# A minibinder against a bacterial addiction module antidote protein

The binder covers an exposed strand edge and the neighbouring helical surface of its target, an addiction module antidote protein from Gammaproteobacteria. Hydrophobic side chains fill the middle of this site, and polar and acidic ones border it.

The target sequence is: MPRAAATTKYVGLTTTKPDEIGSLLELVRKTAEDNGGMSAIAKKAGLSREALYRALSSNGNPTIKTLTSVLSAIGMSLTIAPIRQESVDDETT

The starting design, a 67-residue minibinder, is: SEEEEEEELRRPAVEITIRINAKTRKQLRQLLRIAILLGRILRRQFEEAMGRTGVTIIVEFHPEEEQ

The predicted pose of the binder on its target:
């Protein structure tokens, strides 16, 4: 079963508006509302509803752990890994 | 030797993989927008903490499941 993988290496680092985090959190909140509701998403993320609301407020500053739990609940997995293997080229035909 | 140092500085030190498991096209669009913004923020934060560049963001998703 072939999988289409879309890789985005393009990240605009010069988008320096201070509301970047607020925009992210707003998108996450809207997505949670549209895909189960805040109460259900909080439950899946292992958070109280109040903690989820605070984390996703415009002035929120969730930890990476909290953010990844919420993202997983709405359908997005986040994996952070150091890059170690760079020479795996046994792809001779 | 200069090429080795440049390669090491350009080589990613951290890889962040964002895997999207959307059930609807609306959910997929919402998560892709989140992935773009999240990727920018994480890259900035990690590069600030590391004092160098070297964060690669990989986004994986299924455009559609079946027809």
């Amino acid at each position: 079963m072939p999988r289409a993988a879309a890789t985005t290496k393009y990240v605009g680092l010069t988008t320096t508006k201070p509301d970047e985090i607020g925009s992210l959190l707003e998108l996450v909140r809207k997505t949670a509302e549209d895909n189960g509701g805040m109460s259900a998403i909080a439950k899946k993320a292992g958070l109280s509803r109040e903690a989820l609301y605070r984390a996703l407020s415009s002035n929120g500053n969730p930890t990476i752990k909290t953010l990844t739990s919420v993202l997983s609940a709405i359908g997005m997995s986040l994996t952070i890994a150091p890059i170690r293997q760079e020479s795996v080229d046994d792809e001779t035909t | 030797s200069e090429e080795e140092e440049e390669e090491e500085l350009r080589r990613p030190a951290v890889e962040i993989t964002i895997r999207i498991n959307a059930k609807t096209r609306k959910q997929l669009r919402q998560l892709l927008r989140i992935a773009i913004l999240l990727g920018r923020i994480l890259r900035r934060q990690f590069e600030e903490a590391m004092g160098r560049t070297g964060v690669t963001i990989i986004v994986e998703f299924h455009p559609e499941e079946e027809q």

The binder's first strand pairs with the target's backbone from G75 to I83, while its second helix lies along target residues E20 to N35. Every structure and binding outcome here comes from computation rather than experiment.

Each design is made from, and compared with, the parent sequence, meaning the best one so far. Target residues are always marked as such, and all others belong to the binder.

## The paired strand and the helix beside it

Does I18R+F61V improve binding to the target? No, it is predicted to make binding worse. In the first strand, R18 still lies against target M76 and L78, but the pose shifts, with I34 leaving target M76 and L38 reaching target L78. F61, in the second strand, has only a glancing contact to lose, so the likelier cause is a charge placed among hydrophobic side chains.

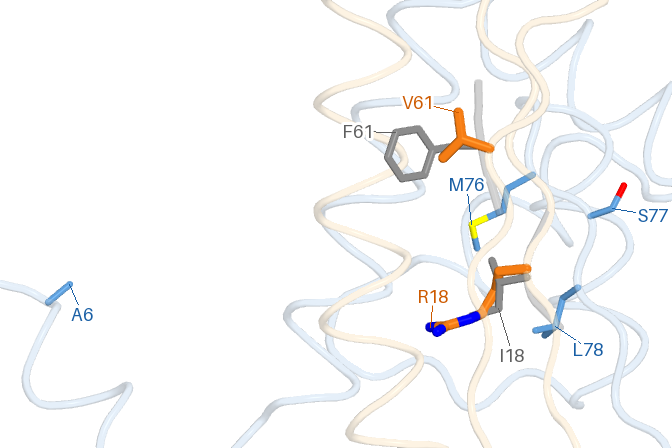
I18R+F61V is shown with target A6, M76, S77 and L78, with old side chains in gray, new ones in orange and target residues in blue. Here and below, any dashes link polar atoms that lie close in one sampled model; the text goes by what most predictions agree on, which may be fewer bonds.

Could Q27I+R33G boost affinity for the target? No, the prediction is weaker binding. In the second helix, I27 still touches target N35 but cannot make glutamine's hydrogen bond to the backbone of target I74, and G33 all but loses target L27. The binder shifts, and Q30 loses its bond to target N35. Glycine may also loosen the helix, so either edit could be responsible.

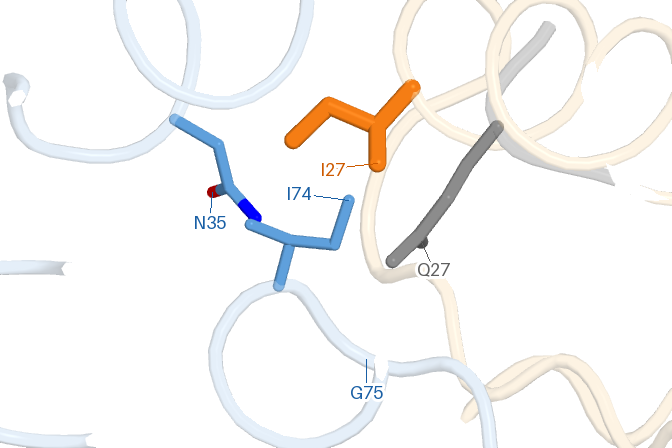
Q27I is shown beside target N35, I74 and G75.

Judge the I16R+K26Y+L37I design: does binding drop? Yes, predicted binding drops. On the strand, R16 keeps target I80 but loses target L78, and F46 also leaves target I80. On the helix, Y26 replaces a salt bridge to target D34 with a hydrogen bond, while I37 keeps target L24 but loses target S23. Thinner hydrophobic packing and the missing charge pair are both plausible costs.

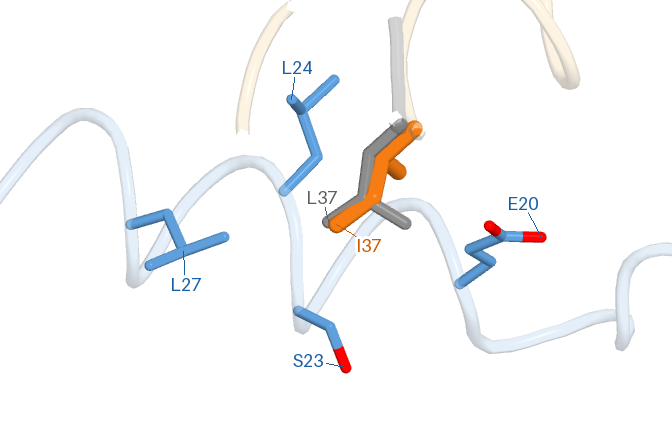
L37I is shown with target E20, S23, L24 and L27.

Is binding preserved, improved or reduced following R43N+E60F? Preserved, according to the prediction. Helix residue R43 only grazes target V11, and N43 has no lasting contact. Position 60, in the second strand, has none before or after, which probably explains why such different chemistry matters so little.

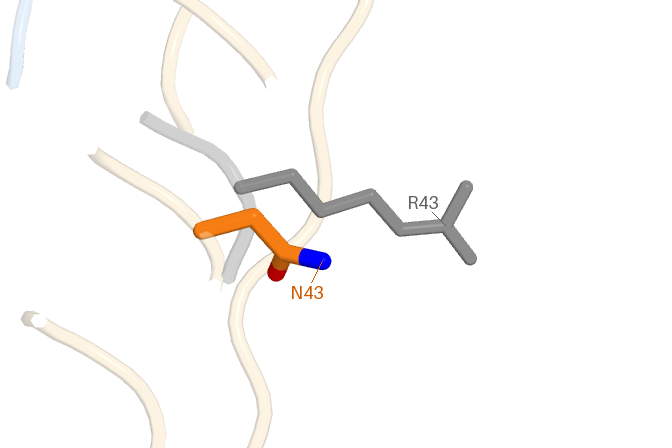
R43N is shown with the old binder laid onto the new pose and no target residue near enough to draw.

What is the verdict on R19Q+L38M+L42E: a help, a hindrance or neither? A hindrance to predicted binding. Q19 keeps the backbone pairing with target S77, and M38 reaches beyond target L24 to target L67 and L71. However, E42 gives up leucine's contact with target L78, and I41 loses target L24. A carboxylate on the helix's hydrophobic face probably costs more than methionine's reach can repay.

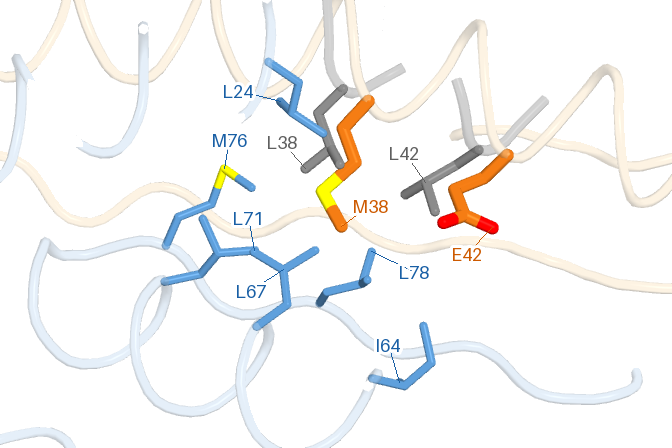
L38M+L42E is shown among target L24, I64, L67, L71, M76 and L78.

## The loop leading into the strand

Does the P12I+F61W design hold the target more tightly? Seemingly not; its modelled grip stays similar. Loop position 12 trades target I83 for target P82, exchanging one nonpolar contact for another. W61 finds no stable partner where F61 brushes target A6, so the added bulk appears to go unused.

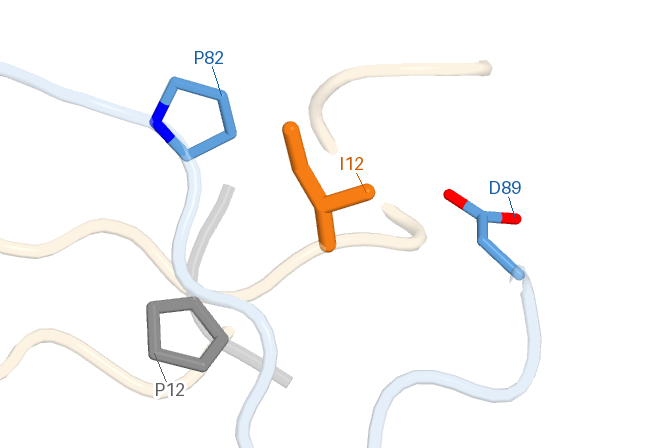
P12I is shown near target P82 and D89, with the old binder overlaid on the new pose.

Does P12S+E15M+F61V improve binding? No, it is computed to be roughly neutral, although the pose shifts. S12 lets go of target I83, and V61 loses a faint contact with target A6. Like glutamate, M15 rests against target I83 and pairs with the backbone of target A81, which may be enough to secure this end of the strand.

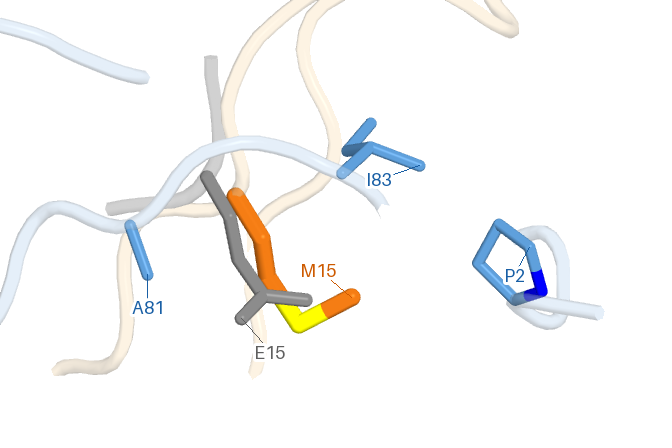
E15M is shown with target P2, A81 and I83, with the old binder overlaid on the new pose.

## Where helix meets helix

Could R33L+L37A boost affinity? No, binding is expected to stay level. L33 only skims target L27, where arginine packs against it, and A37 retains just a trace of leucine's contact with target S23 and L24. These two helix positions therefore seem to contribute little despite touching the target.

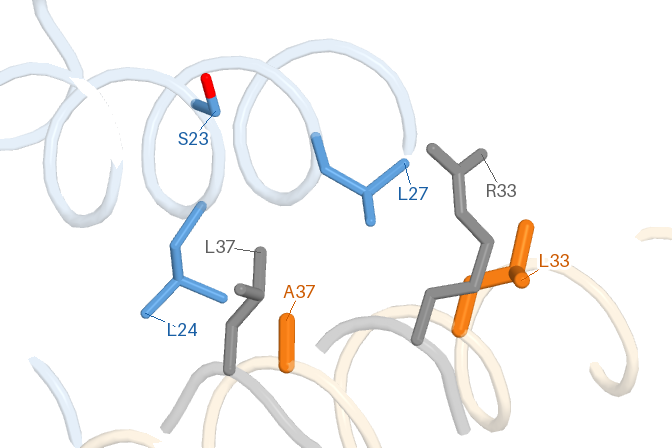
R33L+L37A is shown opposite target S23, L24 and L27.

Consider Q30V+I58L+V59I: does binding drop? Yes, it drops in the prediction. V30 still meets target T31 but cannot form glutamine's hydrogen bonds to target D34 and N35. K26 also loses its salt bridge to target D34, and I18 and I20 leave target M76. The second-strand edits remove only faint contacts with target T7 and T8, making lost polarity at position 30 the stronger suspect.

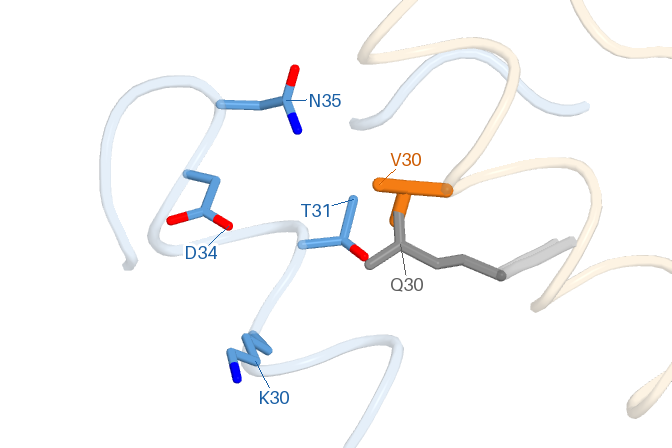
Q30V is shown with target K30, T31, D34 and N35.

Is binding preserved, improved or reduced following R19Q+K26R+L37V? Predicted binding is preserved. Q19 maintains the backbone bond to target S77, and R26 bonds to the backbone of target D34 in place of the salt bridge. V37 keeps target L24 without target S23, while L38 gains target L78. The salt bridge at position 26 looks dispensable in this setting.

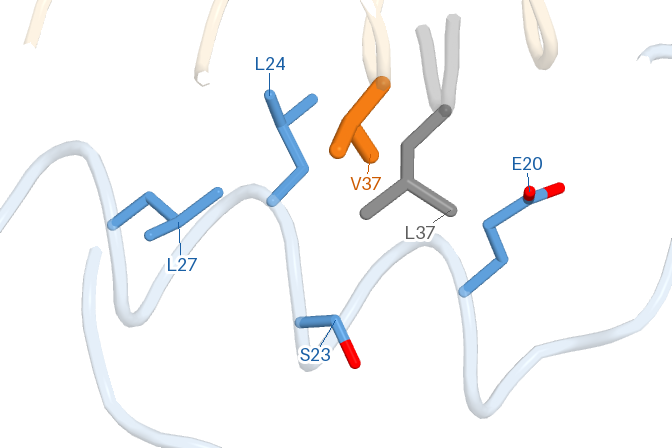
L37V is shown facing target E20, S23, L24 and L27.

Is E15R+R19V+L37Y a help, a hindrance or neither? Neither, really, as modelled. R15 and V19 keep the bonds to target A81 and S77, probably because backbone pairing asks little of these side chains. Y37 adds target L27 to target S23 and L24, and L38 gains target L78, yet the extra packing brings no evident benefit.

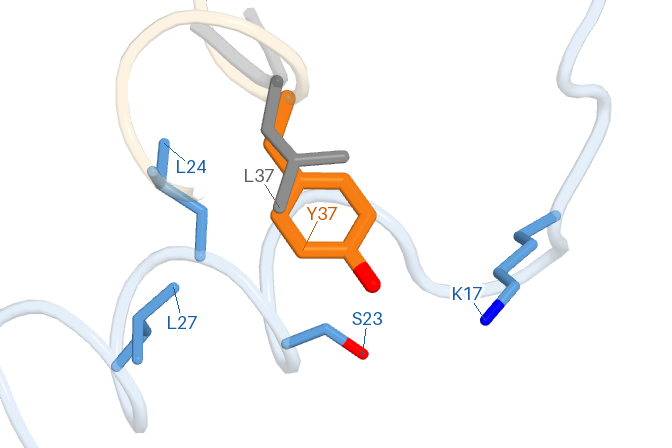
L37Y is shown with target K17, S23, L24 and L27.

Does the R19Q+Q27Y design hold on more tightly? Seemingly not; its predicted grip loosens greatly. Y27 packs against target D34 and N35, and its hydrogen bond goes to the backbone of target D34 instead of target I74. K26 loses its salt bridge, Q30 its bond to target N35, and I18 its contact with target M76. Q19 still pairs with target S77 and already appears in a neutral design, so the bulky ring probably disrupts this polar junction. The starting design remains the parent sequence.

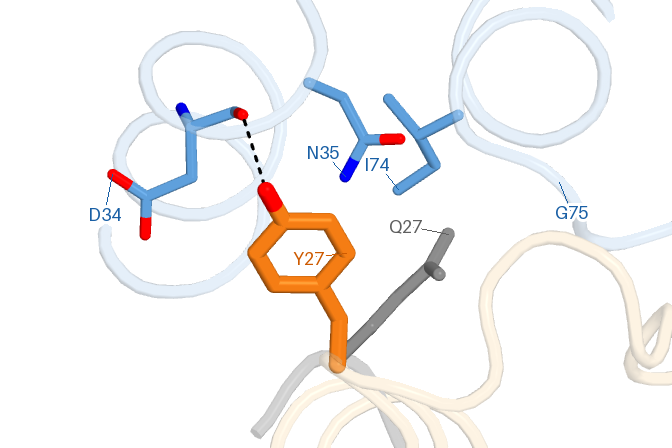
Q27Y is shown beside target D34, N35, I74 and G75.

## The ends of the helix and the neighbouring strands

Does Q45R+G51Y improve binding? Yes, predicted binding improves, and this design becomes the parent sequence. Neither original residue has a stable target contact. Afterwards, R45, late in the helix, brushes target I21, loop residue Y51 still has no partner, and A13 gains packing against target I83. These small changes do not clearly explain the gain.

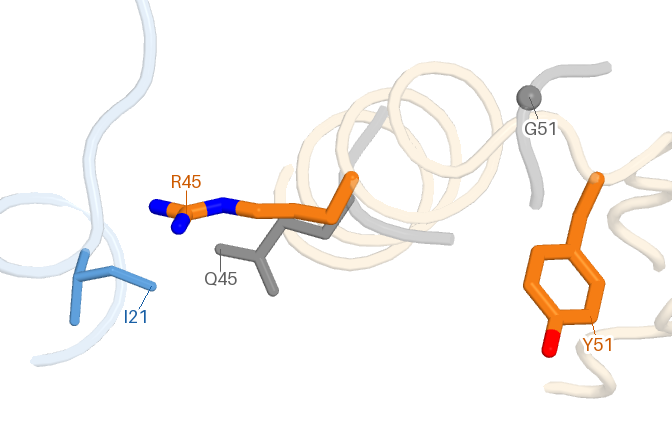
Q45R+G51Y is shown with target I21, with the old binder overlaid on the new pose.

Could E2P+L31R boost affinity? Yes, it is expected to, and both edits join the parent sequence. Where L31 rests against target I74 and G75, R31 hydrogen-bonds to target N35 and the backbone of target I74 while lying against target M76. Arginine's long stem and polar tip seem to suit this boundary, even though I18 and I20 leave target M76 and K26 stops packing against target D34. Position 2, in the first helix, has no lasting contact either way, but an indirect contribution remains possible.

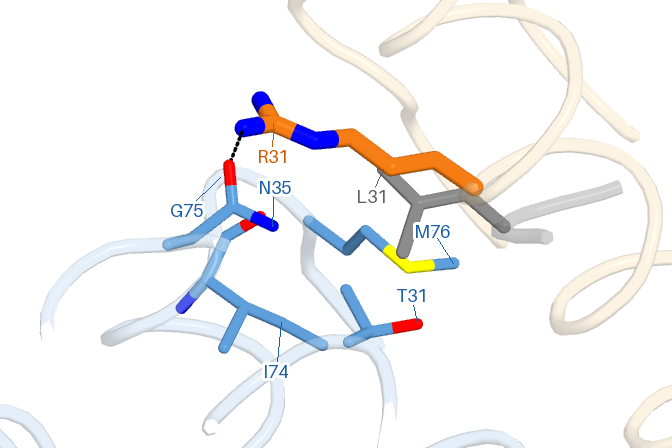
L31R is shown among target T31, N35, I74, G75 and M76.

Judge N21F+Q30R+I41V: does binding drop? No, computed binding holds steady, and the edits are not kept. F21 retains the backbone bond to target G75. R30 exchanges hydrogen bonds to target D34 and N35 for one to target T31 and a salt bridge with target D34. The smaller V41 keeps target E20 but loses target I21 and L24, so a polar gain may be cancelling a hydrophobic loss.

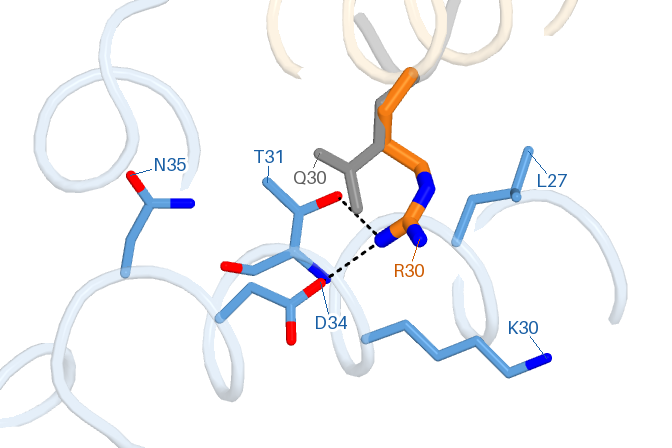
Q30R is shown with target L27, K30, T31, D34 and N35.

Is binding preserved, improved or reduced following A13L+I41V? Reduced, by prediction, so the parent sequence stands. L13 keeps alanine's backbone bond and packing with target I83, whereas V41 again falls short of target I21 and L24. This suggests that isoleucine's extra carbon matters, although a cost from A13L cannot be excluded.

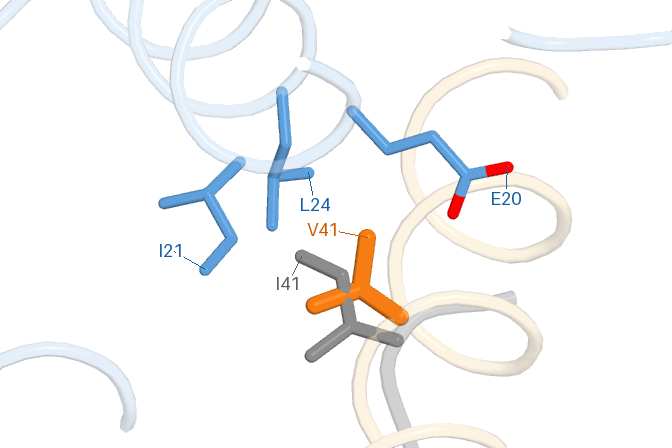
I41V is shown with target E20, I21 and L24, with the old binder overlaid on the new pose.

What is the verdict on V14L+Q30R+G54R: help, hindrance or neither? A help to predicted binding, and all three edits enter the parent sequence. Where V14 only skirts target A81, P82 and I83, L14 settles against target I80. R30 stays on target T31 and replaces glutamine's hydrogen bonds with a salt bridge to target D34 and a bond to the backbone of target K30. In the second strand, R54 reaches target I83, which glycine does not. L42 and F46 gain target I64, while I34 loses target T31. Fuller packing and the charge pair may both contribute, but their effects cannot be separated.

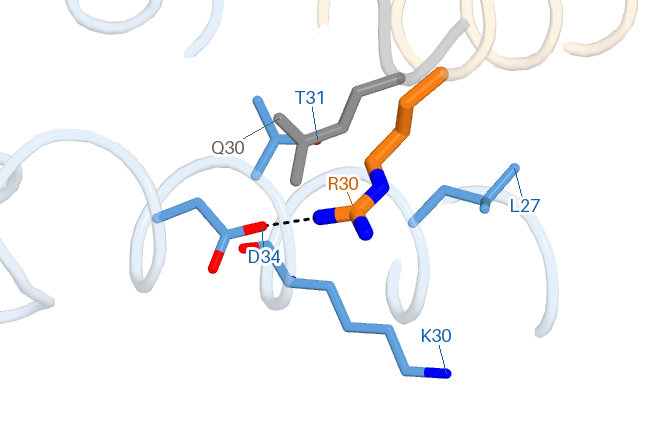
Q30R is shown with target L27, K30, T31 and D34, with the old binder overlaid on the new pose.

Does the R19T+R44L design hold the target more tightly? Seemingly not; its computed grip stays similar, and neither edit is kept. T19 adds a hydrogen bond to target S77 alongside the backbone pairing. L44 gives up the salt bridge with target E20 and only grazes target T15, K17 and E20. The changes may offset each other, or both may be minor.

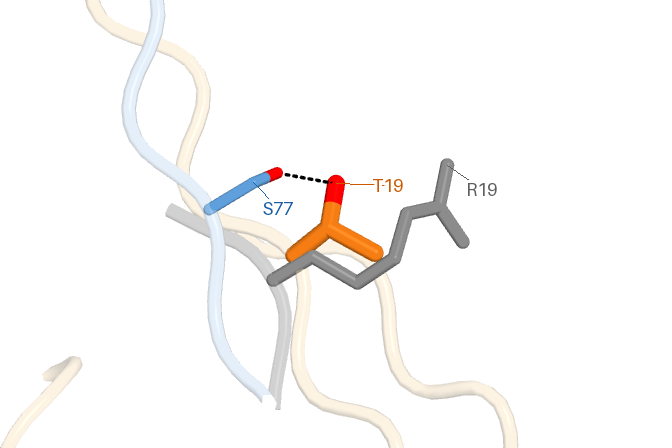
R19T is shown next to target S77.

## The whole interface

The best design overall carries E2P+V14L+Q30R+L31R+Q45R+G51Y+G54R. It is predicted to bind far better than the starting design, and its interface is modelled with confidence.

Its sequence is: SPEEEEEELRRPALEITIRINAKTRKQLRRRLRIAILLGRILRRRFEEAMYRTRVTIIVEFHPEEEQ

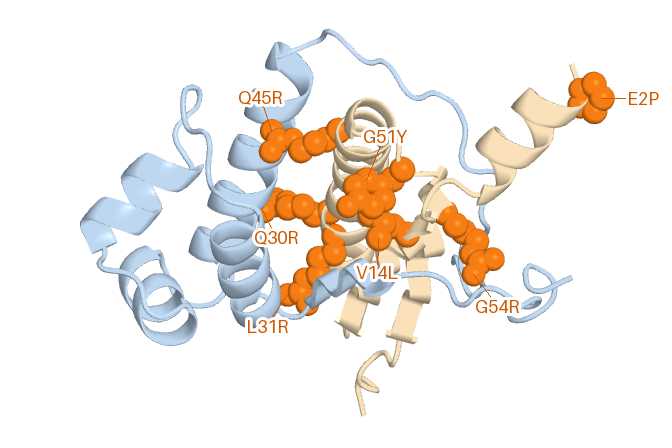
The final complex is shown with the target in pale blue, the binder in pale orange and side chains that differ from the start as orange spheres.

The predictions favor a strand whose positions 13, 15, 17, 19 and 21 pair with the target's backbone, with considerable side-chain freedom at 15 and 19. Beside it they favor a hydrophobic core: L14 on target I80, I34 on target L27, V28 and M76, L38 and I41 around target L24, and L42 and F46 over target I64, L78 and I80.

Around target D34, N35 and the backbone of target I74, they favor long hydrogen-bond donors, with glutamine retained at 27 and arginine at 30 and 31. At the other end of the helix, R40 and R44 pair with target E20, although R44 appears replaceable. Position 37 accepts side chains from alanine to tyrosine.

Because every design combines edits, the warnings are inferences. The predictions lean against charges at 16, 18 and 42, isoleucine or especially tyrosine at 27, valine at 30, and a shorter side chain at 41.